# Substitutions in a minibinder against Sphingomonas DNA polymerase beta

Target, Sphingomonas DNA polymerase beta (possibly a single domain): MAGAMRASASPPRPLEFLRAHGYFSPMTREEVLRRLKSFERPLRLEGIRALYLFGSVARGEAGPDSDVDLLFDLGDAPHFSLLDQADIQVRLSDALGLNVDFVPRSALRPRVRERVEPEMVRVF

Starting binder, 65 residues: SFYNRAFLNALVRIIREFKKLPISREKYRKELKKIAEEFLKEYKNGGEITEELFEKAKKRLKELQ

The predicted pose of the binder on its target:
């Protein structure tokens, strides 16, 4: 008992512990959308004009280990590089605690595009 | 495009290695850019992003310490 009451001086418990003991629900589609919307301003400043969610999270079928599948459109960003894309992908993944796939919408093959566009949800 | 995925994955792997290092953000940006340029050069020369190229980049990162 005394040791638990002294936890005020300890760092917060790790996320894995909280999930295992029922303190943390799996991220829903709506929570993912909310978290992603909080990135709108910094992403627009970096040249992202639009962001879309697709895949299992967008369909409401995500499990605990599902990836977050994102599409983006570039605005007027002539210096945007694959390094910028990789850096954003890592930052979003870290912020969500999930693997993120962050791909330009223009990169979709026609067959994939036909499958994705009916289900995708615009984040901004 | 569809096929910069291997190149993107290599960049993500390198970014993850940089995050393990206690270096300044300025040094991080500078060195990451150099590695990305080397990967791009090898890719444009018809090369693949190989484990050998990745290990070469990791060795360079260790030299930053």
């Amino acid at each position: 008992m005394a040791g638990a009451m002294r936890a005020s001086a300890s760092p917060p418990r790790p996320l894995e512990f909280l999930r295992a003991h029922g303190y943390f629900s799996p991220m829903t589609r709506e929570e993912v959308l909310r978290r992603l919307k909080s990135f709108e301003r910094p992403l627009r400043l970096e040249g992202i004009r639009a962001l879309y969610l697709f895949g299992s999270v967008a369909r409401g079928e995500a499990g605990p280990d599902s990836d977050v599948d994102l599409l983006f459109d570039l605005g007027d960003a002539p210096h945007f590089s694959l390094l910028d894309q990789a850096d954003i992908q890592v930052r979003l993944s870290d912020a969500l605690g999930l693997n993120v796939d962050f791909v330009p919408r223009s990169a979709l093959r026609p067959r994939v595009r036909e499958r994705v566009e009916p289900e995708m949800v615009r984040v901004f | 495009s569809f096929y910069n995925r291997a190149f993107l994955n290599a960049l993500v792997r390198i970014i993850r290695e940089f995050k393990k290092l206690p270096i300044s953000r300025e040094k991080y940006r500078k060195e990451l850019k150099k590695i990305a340029e080397e990967f791009l050069k090898e890719y444009k020369n018809g090369g693949e992003i190989t484990e050998e190229l990745f290990e070469k980049a990791k060795k360079r990162l260790k030299e930053l310490q």

The site is a helical face of the target running from Leu82 to Asp94, with a neighboring strand carrying Asp101, Val103 and Pro104. Residues numbered above 65 are always the target's.

The binder's first helix lays Phe7, Leu8, Leu11, Val12 and Ile15 along a nonpolar strip formed by Leu82, Leu83, Ala86 and Val90. At the ends, Arg5 pairs with Asp101, and Arg16 and Lys19 with Asp94. From the second helix, Leu32 and Ala36 touch Leu83, and Tyr28 hydrogen-bonds to Asp87.

All structures and binding outcomes here are computed, not measured. Each mutant is built on, and compared with, the best so far, called the working design.

## F2I + L11N + I15S

F2I + L11N + I15S is predicted to be strongly affinity-reducing. The mutant has no reliable pose. Phe2 had no stable contact, but Leu11 and Ile15 covered much of the target's nonpolar strip, which polar replacements probably suit poorly.

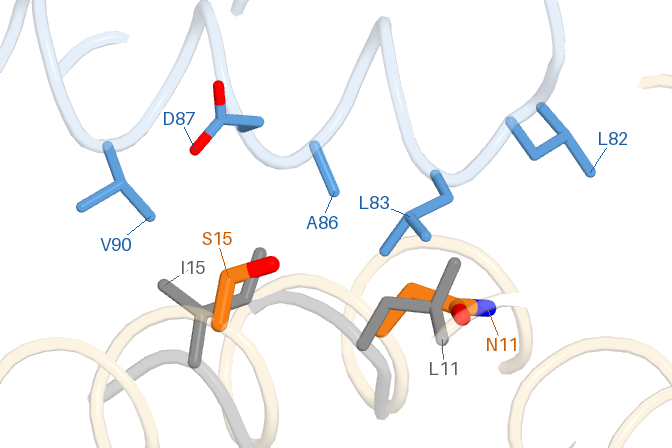
Binder I15S and L11N near target Leu82, Leu83, Ala86, Asp87 and Val90, with old side chains gray, new ones orange and target residues blue. Here and below, any dashes link polar atoms that lie close in one sampled model; the text counts only contacts that most of the models share.

## L11F + V12N + I15L

The L11F + V12N + I15L mutant is expected to associate less readily than the working design. Its placement is uncertain. Asparagine brings an amide where Val12 met Ala86 and Val90, while two neighbors change shape, so the cause cannot be isolated.

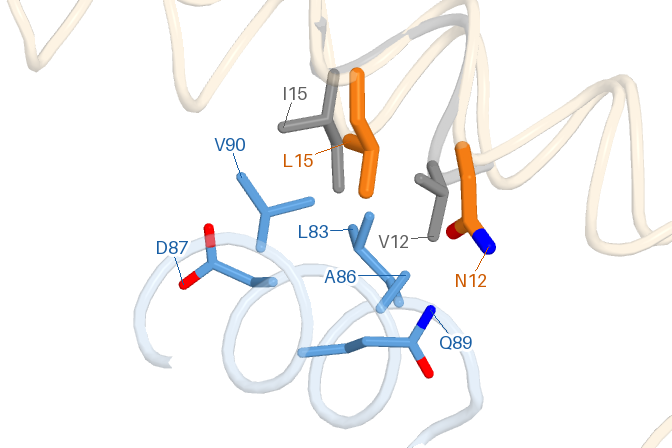
V12N and I15L, overlaid on the earlier pose, near target Ala86, Asp87 and Val90.

## R5M + L11I + R16F

R5M + L11I + R16F greatly weakens predicted binding. No dependable pose emerges. The replacements cannot form the arginines' salt bridges to Asp101 and Asp94, or Arg16's hydrogen bond to Ser93, and reshaping Leu11 may add to the cost.

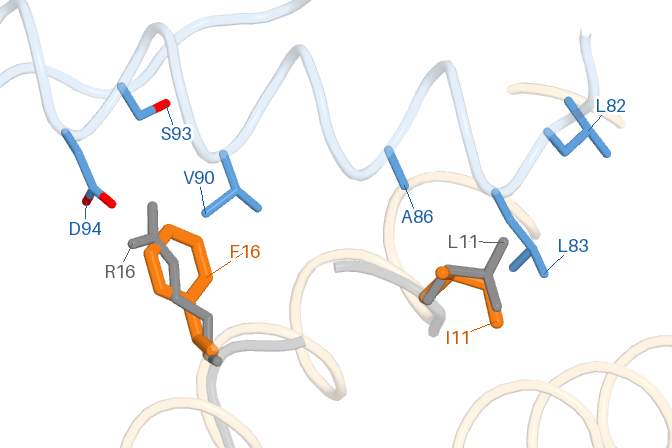
R16F and L11I near target Leu82, Leu83, Val90, Ser93 and Asp94.

## I15T

Against the working design, I15T roughly ties on predicted affinity and is not kept. Ile15 touched Ala86, Asp87 and Val90, whereas threonine reaches only Val90, and Leu11, Val12 and Ala36 each lose a contact. These losses leave the tie unexplained, though threonine does share isoleucine's β-branching.

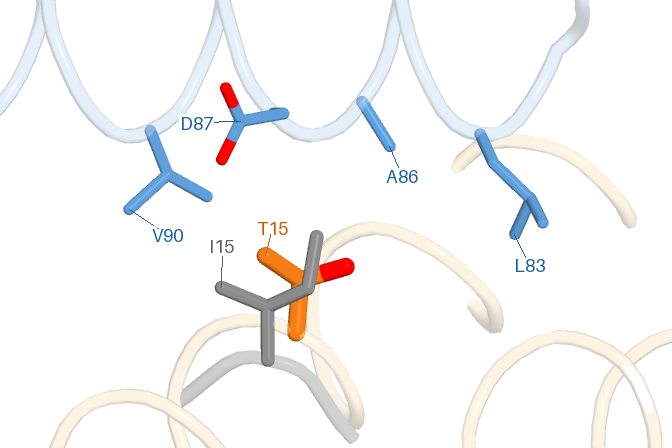
I15T near target Leu83, Ala86, Asp87 and Val90.

## V12H

For modelled binding, V12H is detrimental. Histidine keeps valine's contacts with Ala86 and Val90 and adds a hydrogen bond to Gln89. However, Leu8 loses Gln85 and Ala86, and Leu11 loses Leu82, suggesting that the ring nudges the binder's helix out of its seat.

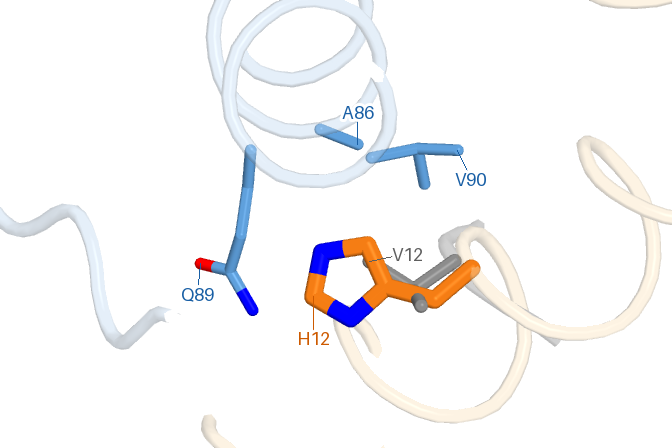
V12H near target Ala86, Gln89 and Val90.

## Y28Q

Y28Q is predicted to be affinity-enhancing and becomes the working design. Tyrosine's hydrogen bond to Asp87 disappears, and glutamine makes no lasting target contact, but Ile15 now reaches Leu83. Removing the ring may let the nonpolar surfaces settle together.

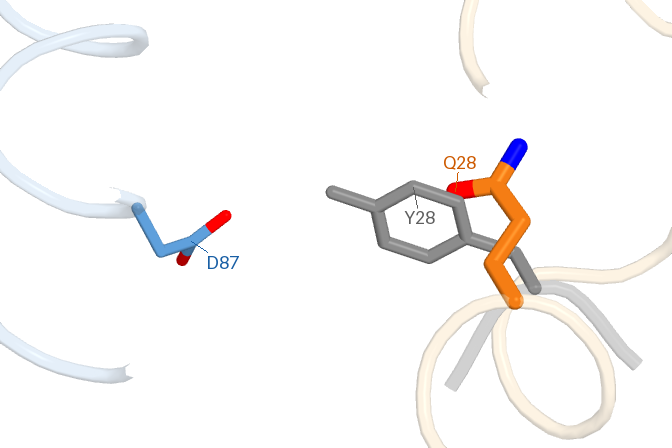
Y28Q near target Asp87.

## F7L + R25E

The F7L + R25E mutant is expected to associate about as readily as the working design, which stays. Leucine inherits the contact with Leu82, which Leu8 also gains and Phe2 loses. Two salt bridges in the working design go, Arg25 to Asp87 and Arg29 to Asp84, so they may be dispensable or their loss offset.

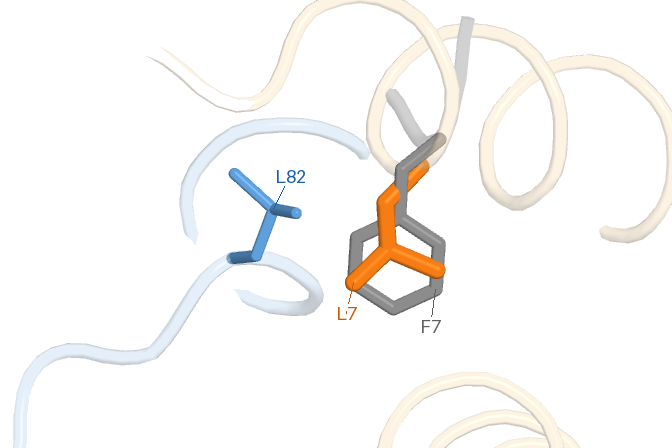
F7L near target Leu82.

## L11V + K19T + L32H

L11V + K19T + L32H sharply weakens computed binding. The model cannot place this mutant with confidence. Leu11 and Leu32 both lay against Leu83, and their replacements are respectively shorter and more polar, while threonine cannot reproduce Lys19's salt bridge to Asp94.

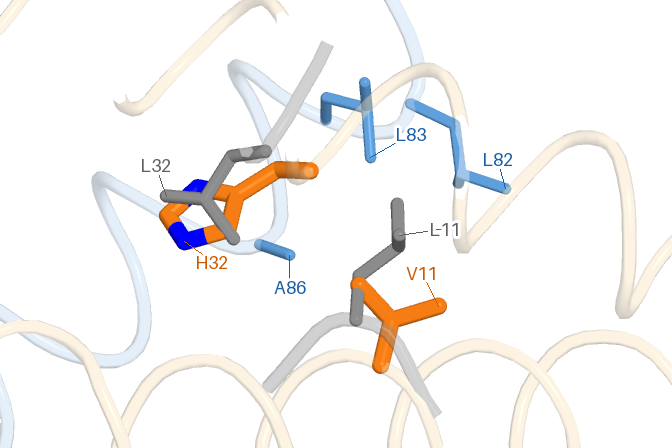
L11V and L32H near target Leu82, Leu83 and Ala86.

## R5E + L8R

R5E + L8R loses to the working design on predicted affinity. Glu5 gives up the salt bridge and may be repelled by Asp101. Arg8 only grazes Gln85, where leucine sat against both Gln85 and Ala86. The binder's Phe2 and Tyr3 also let go of Leu82 and Pro104, respectively.

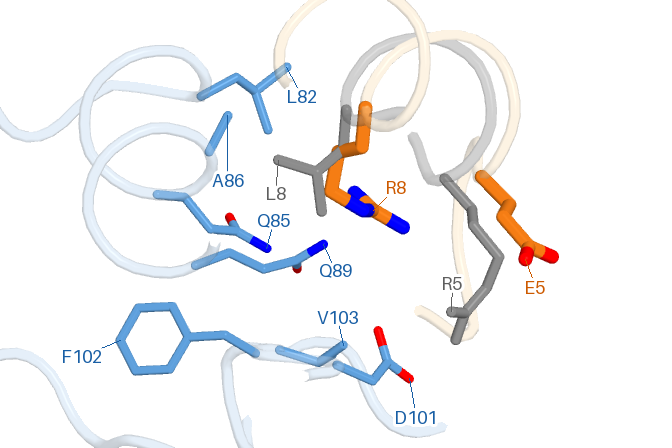
L8R and R5E near target Gln85, Ala86 and Asp101.

## L8V + A36E

L8V + A36E is beneficial for predicted binding, and both substitutions are carried forward. Val8 keeps Ala86 and trades Gln85 for Leu82. Ala36 had no persistent contact in the working design, but Glu36 rests against Leu83 and hydrogen-bonds to its backbone and to Ser81. A carboxylate suits the exposed backbone amides at the start of this target helix, although either substitution could account for the gain.

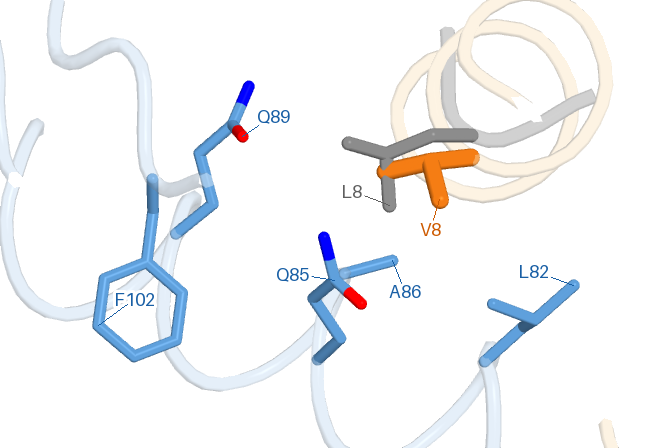
L8V near target Leu82, Gln85 and Ala86.

## L11V

L11V is classed as strongly affinity-reducing in the prediction. Leucine spanned Leu82 and Leu83, whereas valine touches Leu83 and Ala86, and Val8 loses Leu82 as well. Leucine's reach and shape seem to matter here, which may also help explain the earlier mutants altered at position 11.

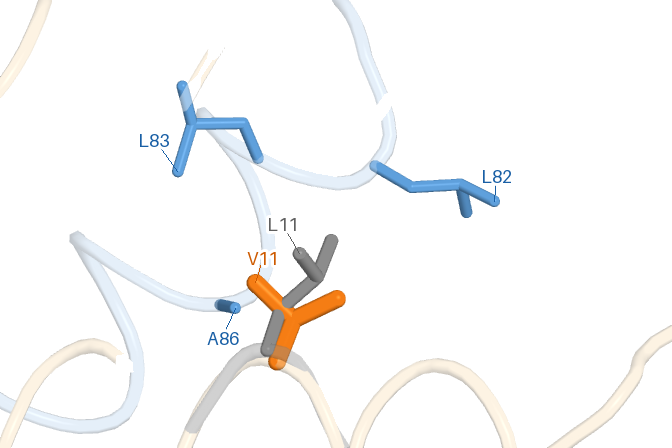
L11V near target Leu82, Leu83 and Ala86.

## K19W + L32W

The K19W + L32W mutant is expected to associate far less readily than the working design. There is no trustworthy pose to inspect. Tryptophan cannot supply Lys19's charge to Asp94, and may be too bulky for Leu32's place beside Leu83.

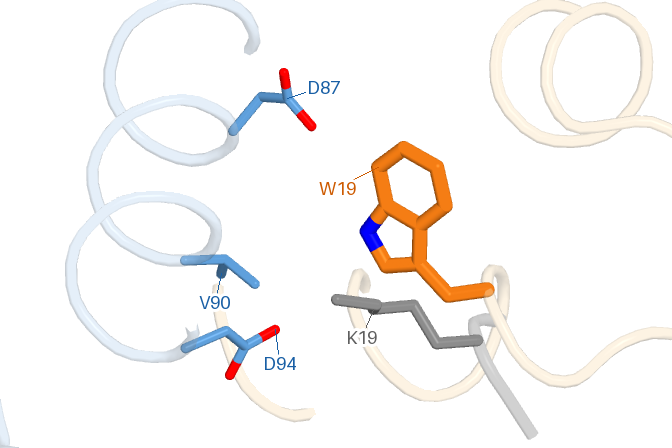
K19W, overlaid on the earlier pose, near target Asp87, Val90 and Asp94.

## V12I

V12I leaves predicted binding about as it is, so the working design stands. Isoleucine meets Ala86, Gln89 and Val90, just as valine does at this stage, while Tyr3 slips off Val103. The extra carbon appears to fit without adding much.

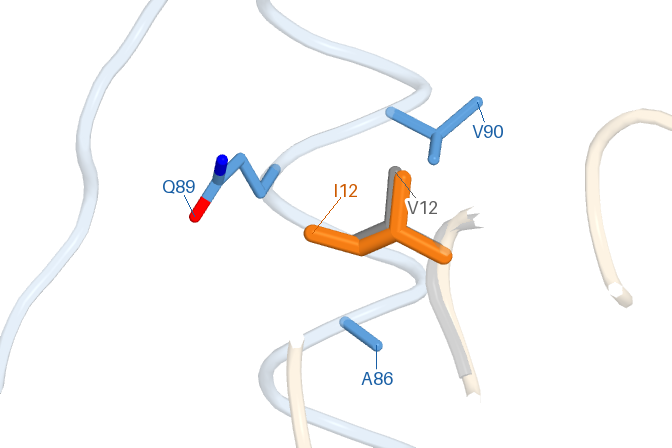
V12I near target Ala86, Gln89 and Val90.

## R5Y + L11F + E36S

Against the working design, R5Y + L11F + E36S loses on computed affinity. Tyr5 exchanges the Asp101 salt bridge for contact with Val103, Phe11 holds Leu83 but not Leu82, and Ser36 touches Leu83 without glutamate's hydrogen bonds. Phe2, Tyr3 and Arg29 also lose contacts, so the cost may be shared.

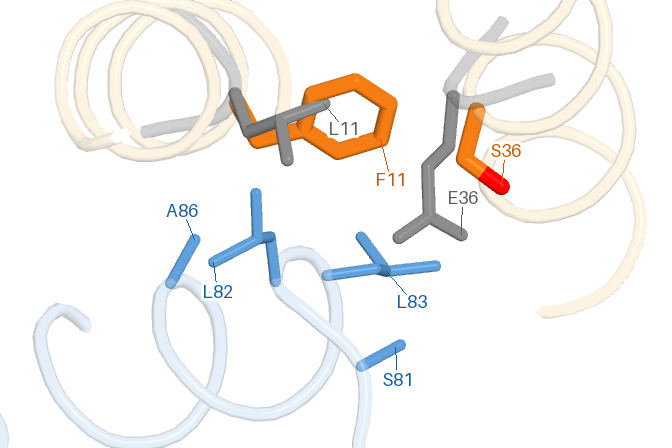
L11F and E36S near target Ser81, Leu82, Leu83 and Ala86.

## I15F + R16L + K19L

For predicted binding, I15F + R16L + K19L is highly detrimental. The pose is unresolved. The leucines remove both positive partners of Asp94, and phenylalanine may crowd the space Ile15 filled among Leu83, Ala86, Asp87 and Val90.

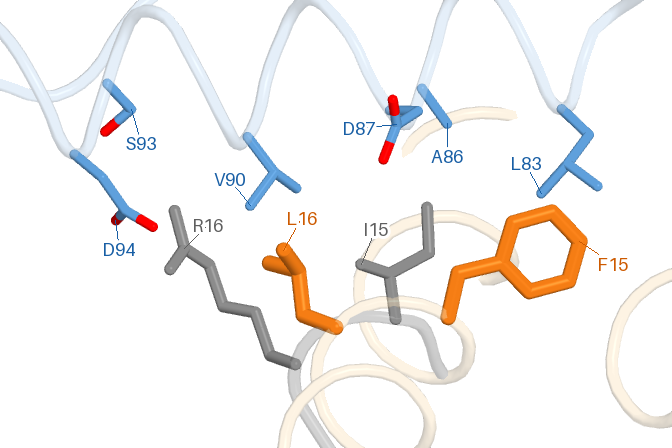
I15F and R16L, overlaid on the earlier pose, near target Ala86, Val90 and Asp94.

## I15Q

I15Q is computed to be strongly affinity-reducing. Glutamine keeps Leu83, Ala86 and Asp87 and adds hydrogen bonding to the target backbone, but gives up Val90, while Phe2 and Tyr3 lose contacts. The tolerated threonine retained Val90, so a compact branched shape covering that residue may matter more than polarity alone.

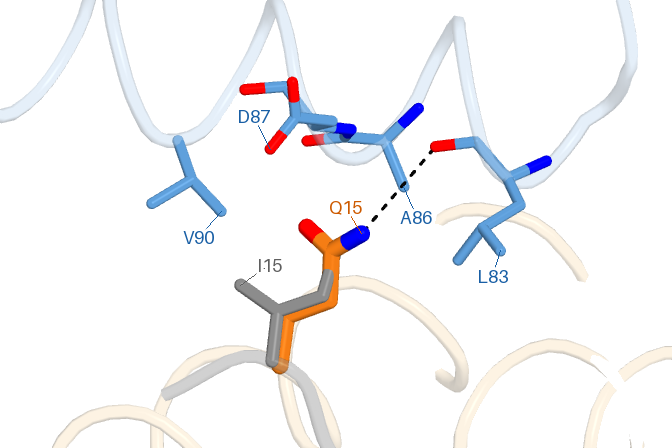
I15Q near target Leu83, Ala86, Asp87 and Val90.

## F7V + V12I + K19Q

The F7V + V12I + K19Q mutant is expected to associate more readily and becomes the working design. Val7 still touches Leu82, Ile12 keeps valine's partners, and Gln19 replaces the Asp94 salt bridge with a hydrogen bond. V12I alone was neutral, pointing to the other substitutions or the combination, but the contacts offer no clear reason for the gain.

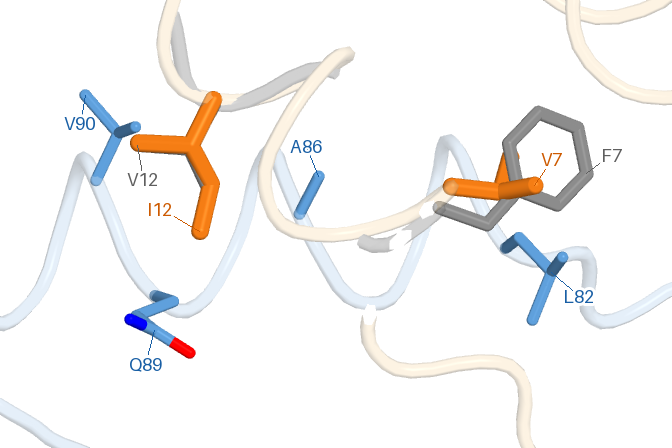
V12I and F7V near target Leu82, Ala86, Gln89 and Val90.

## The final design

The best design overall carries F7V + L8V + V12I + K19Q + Y28Q + A36E. It is predicted to bind far better than the start, with a confidently modelled interface.

Final binder: SFYNRAVVNALIRIIREFQKLPISREKQRKELKKIEEEFLKEYKNGGEITEELFEKAKKRLKELQ

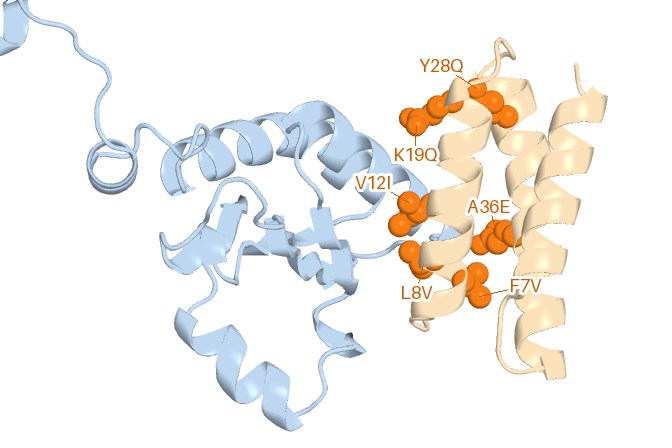
The final complex, with the target pale blue, the binder pale orange and side chains that differ from the start as orange spheres.

## What this target wants

The predictions favor aliphatic side chains along the target's strip of Leu82, Leu83, Ala86 and Val90. On the binder, that means leucine at 11, isoleucine at 15 (threonine is tolerated) and valine or isoleucine at 12. Valine serves at 7 and 8, and Leu32 covers Leu83. Phe2 and Tyr3 extend the contact to Leu82 and the target's strand.

Around the rim, the predictions favor keeping Arg5 opposite Asp101, Arg16 and a hydrogen-bond donor such as Gln19 opposite Asp94, and Glu36 at the start of the target helix. These preferences come from combined substitutions and are less certain. At 28, glutamine is preferred to tyrosine.

The clearest things to avoid are valine at 11, histidine at 12 and glutamine at 15. Mutants that strip the charged partners from Asp94 or Asp101 for nonpolar ones also fare poorly. In these models, a new hydrogen bond does not make up for disturbed packing along the strip.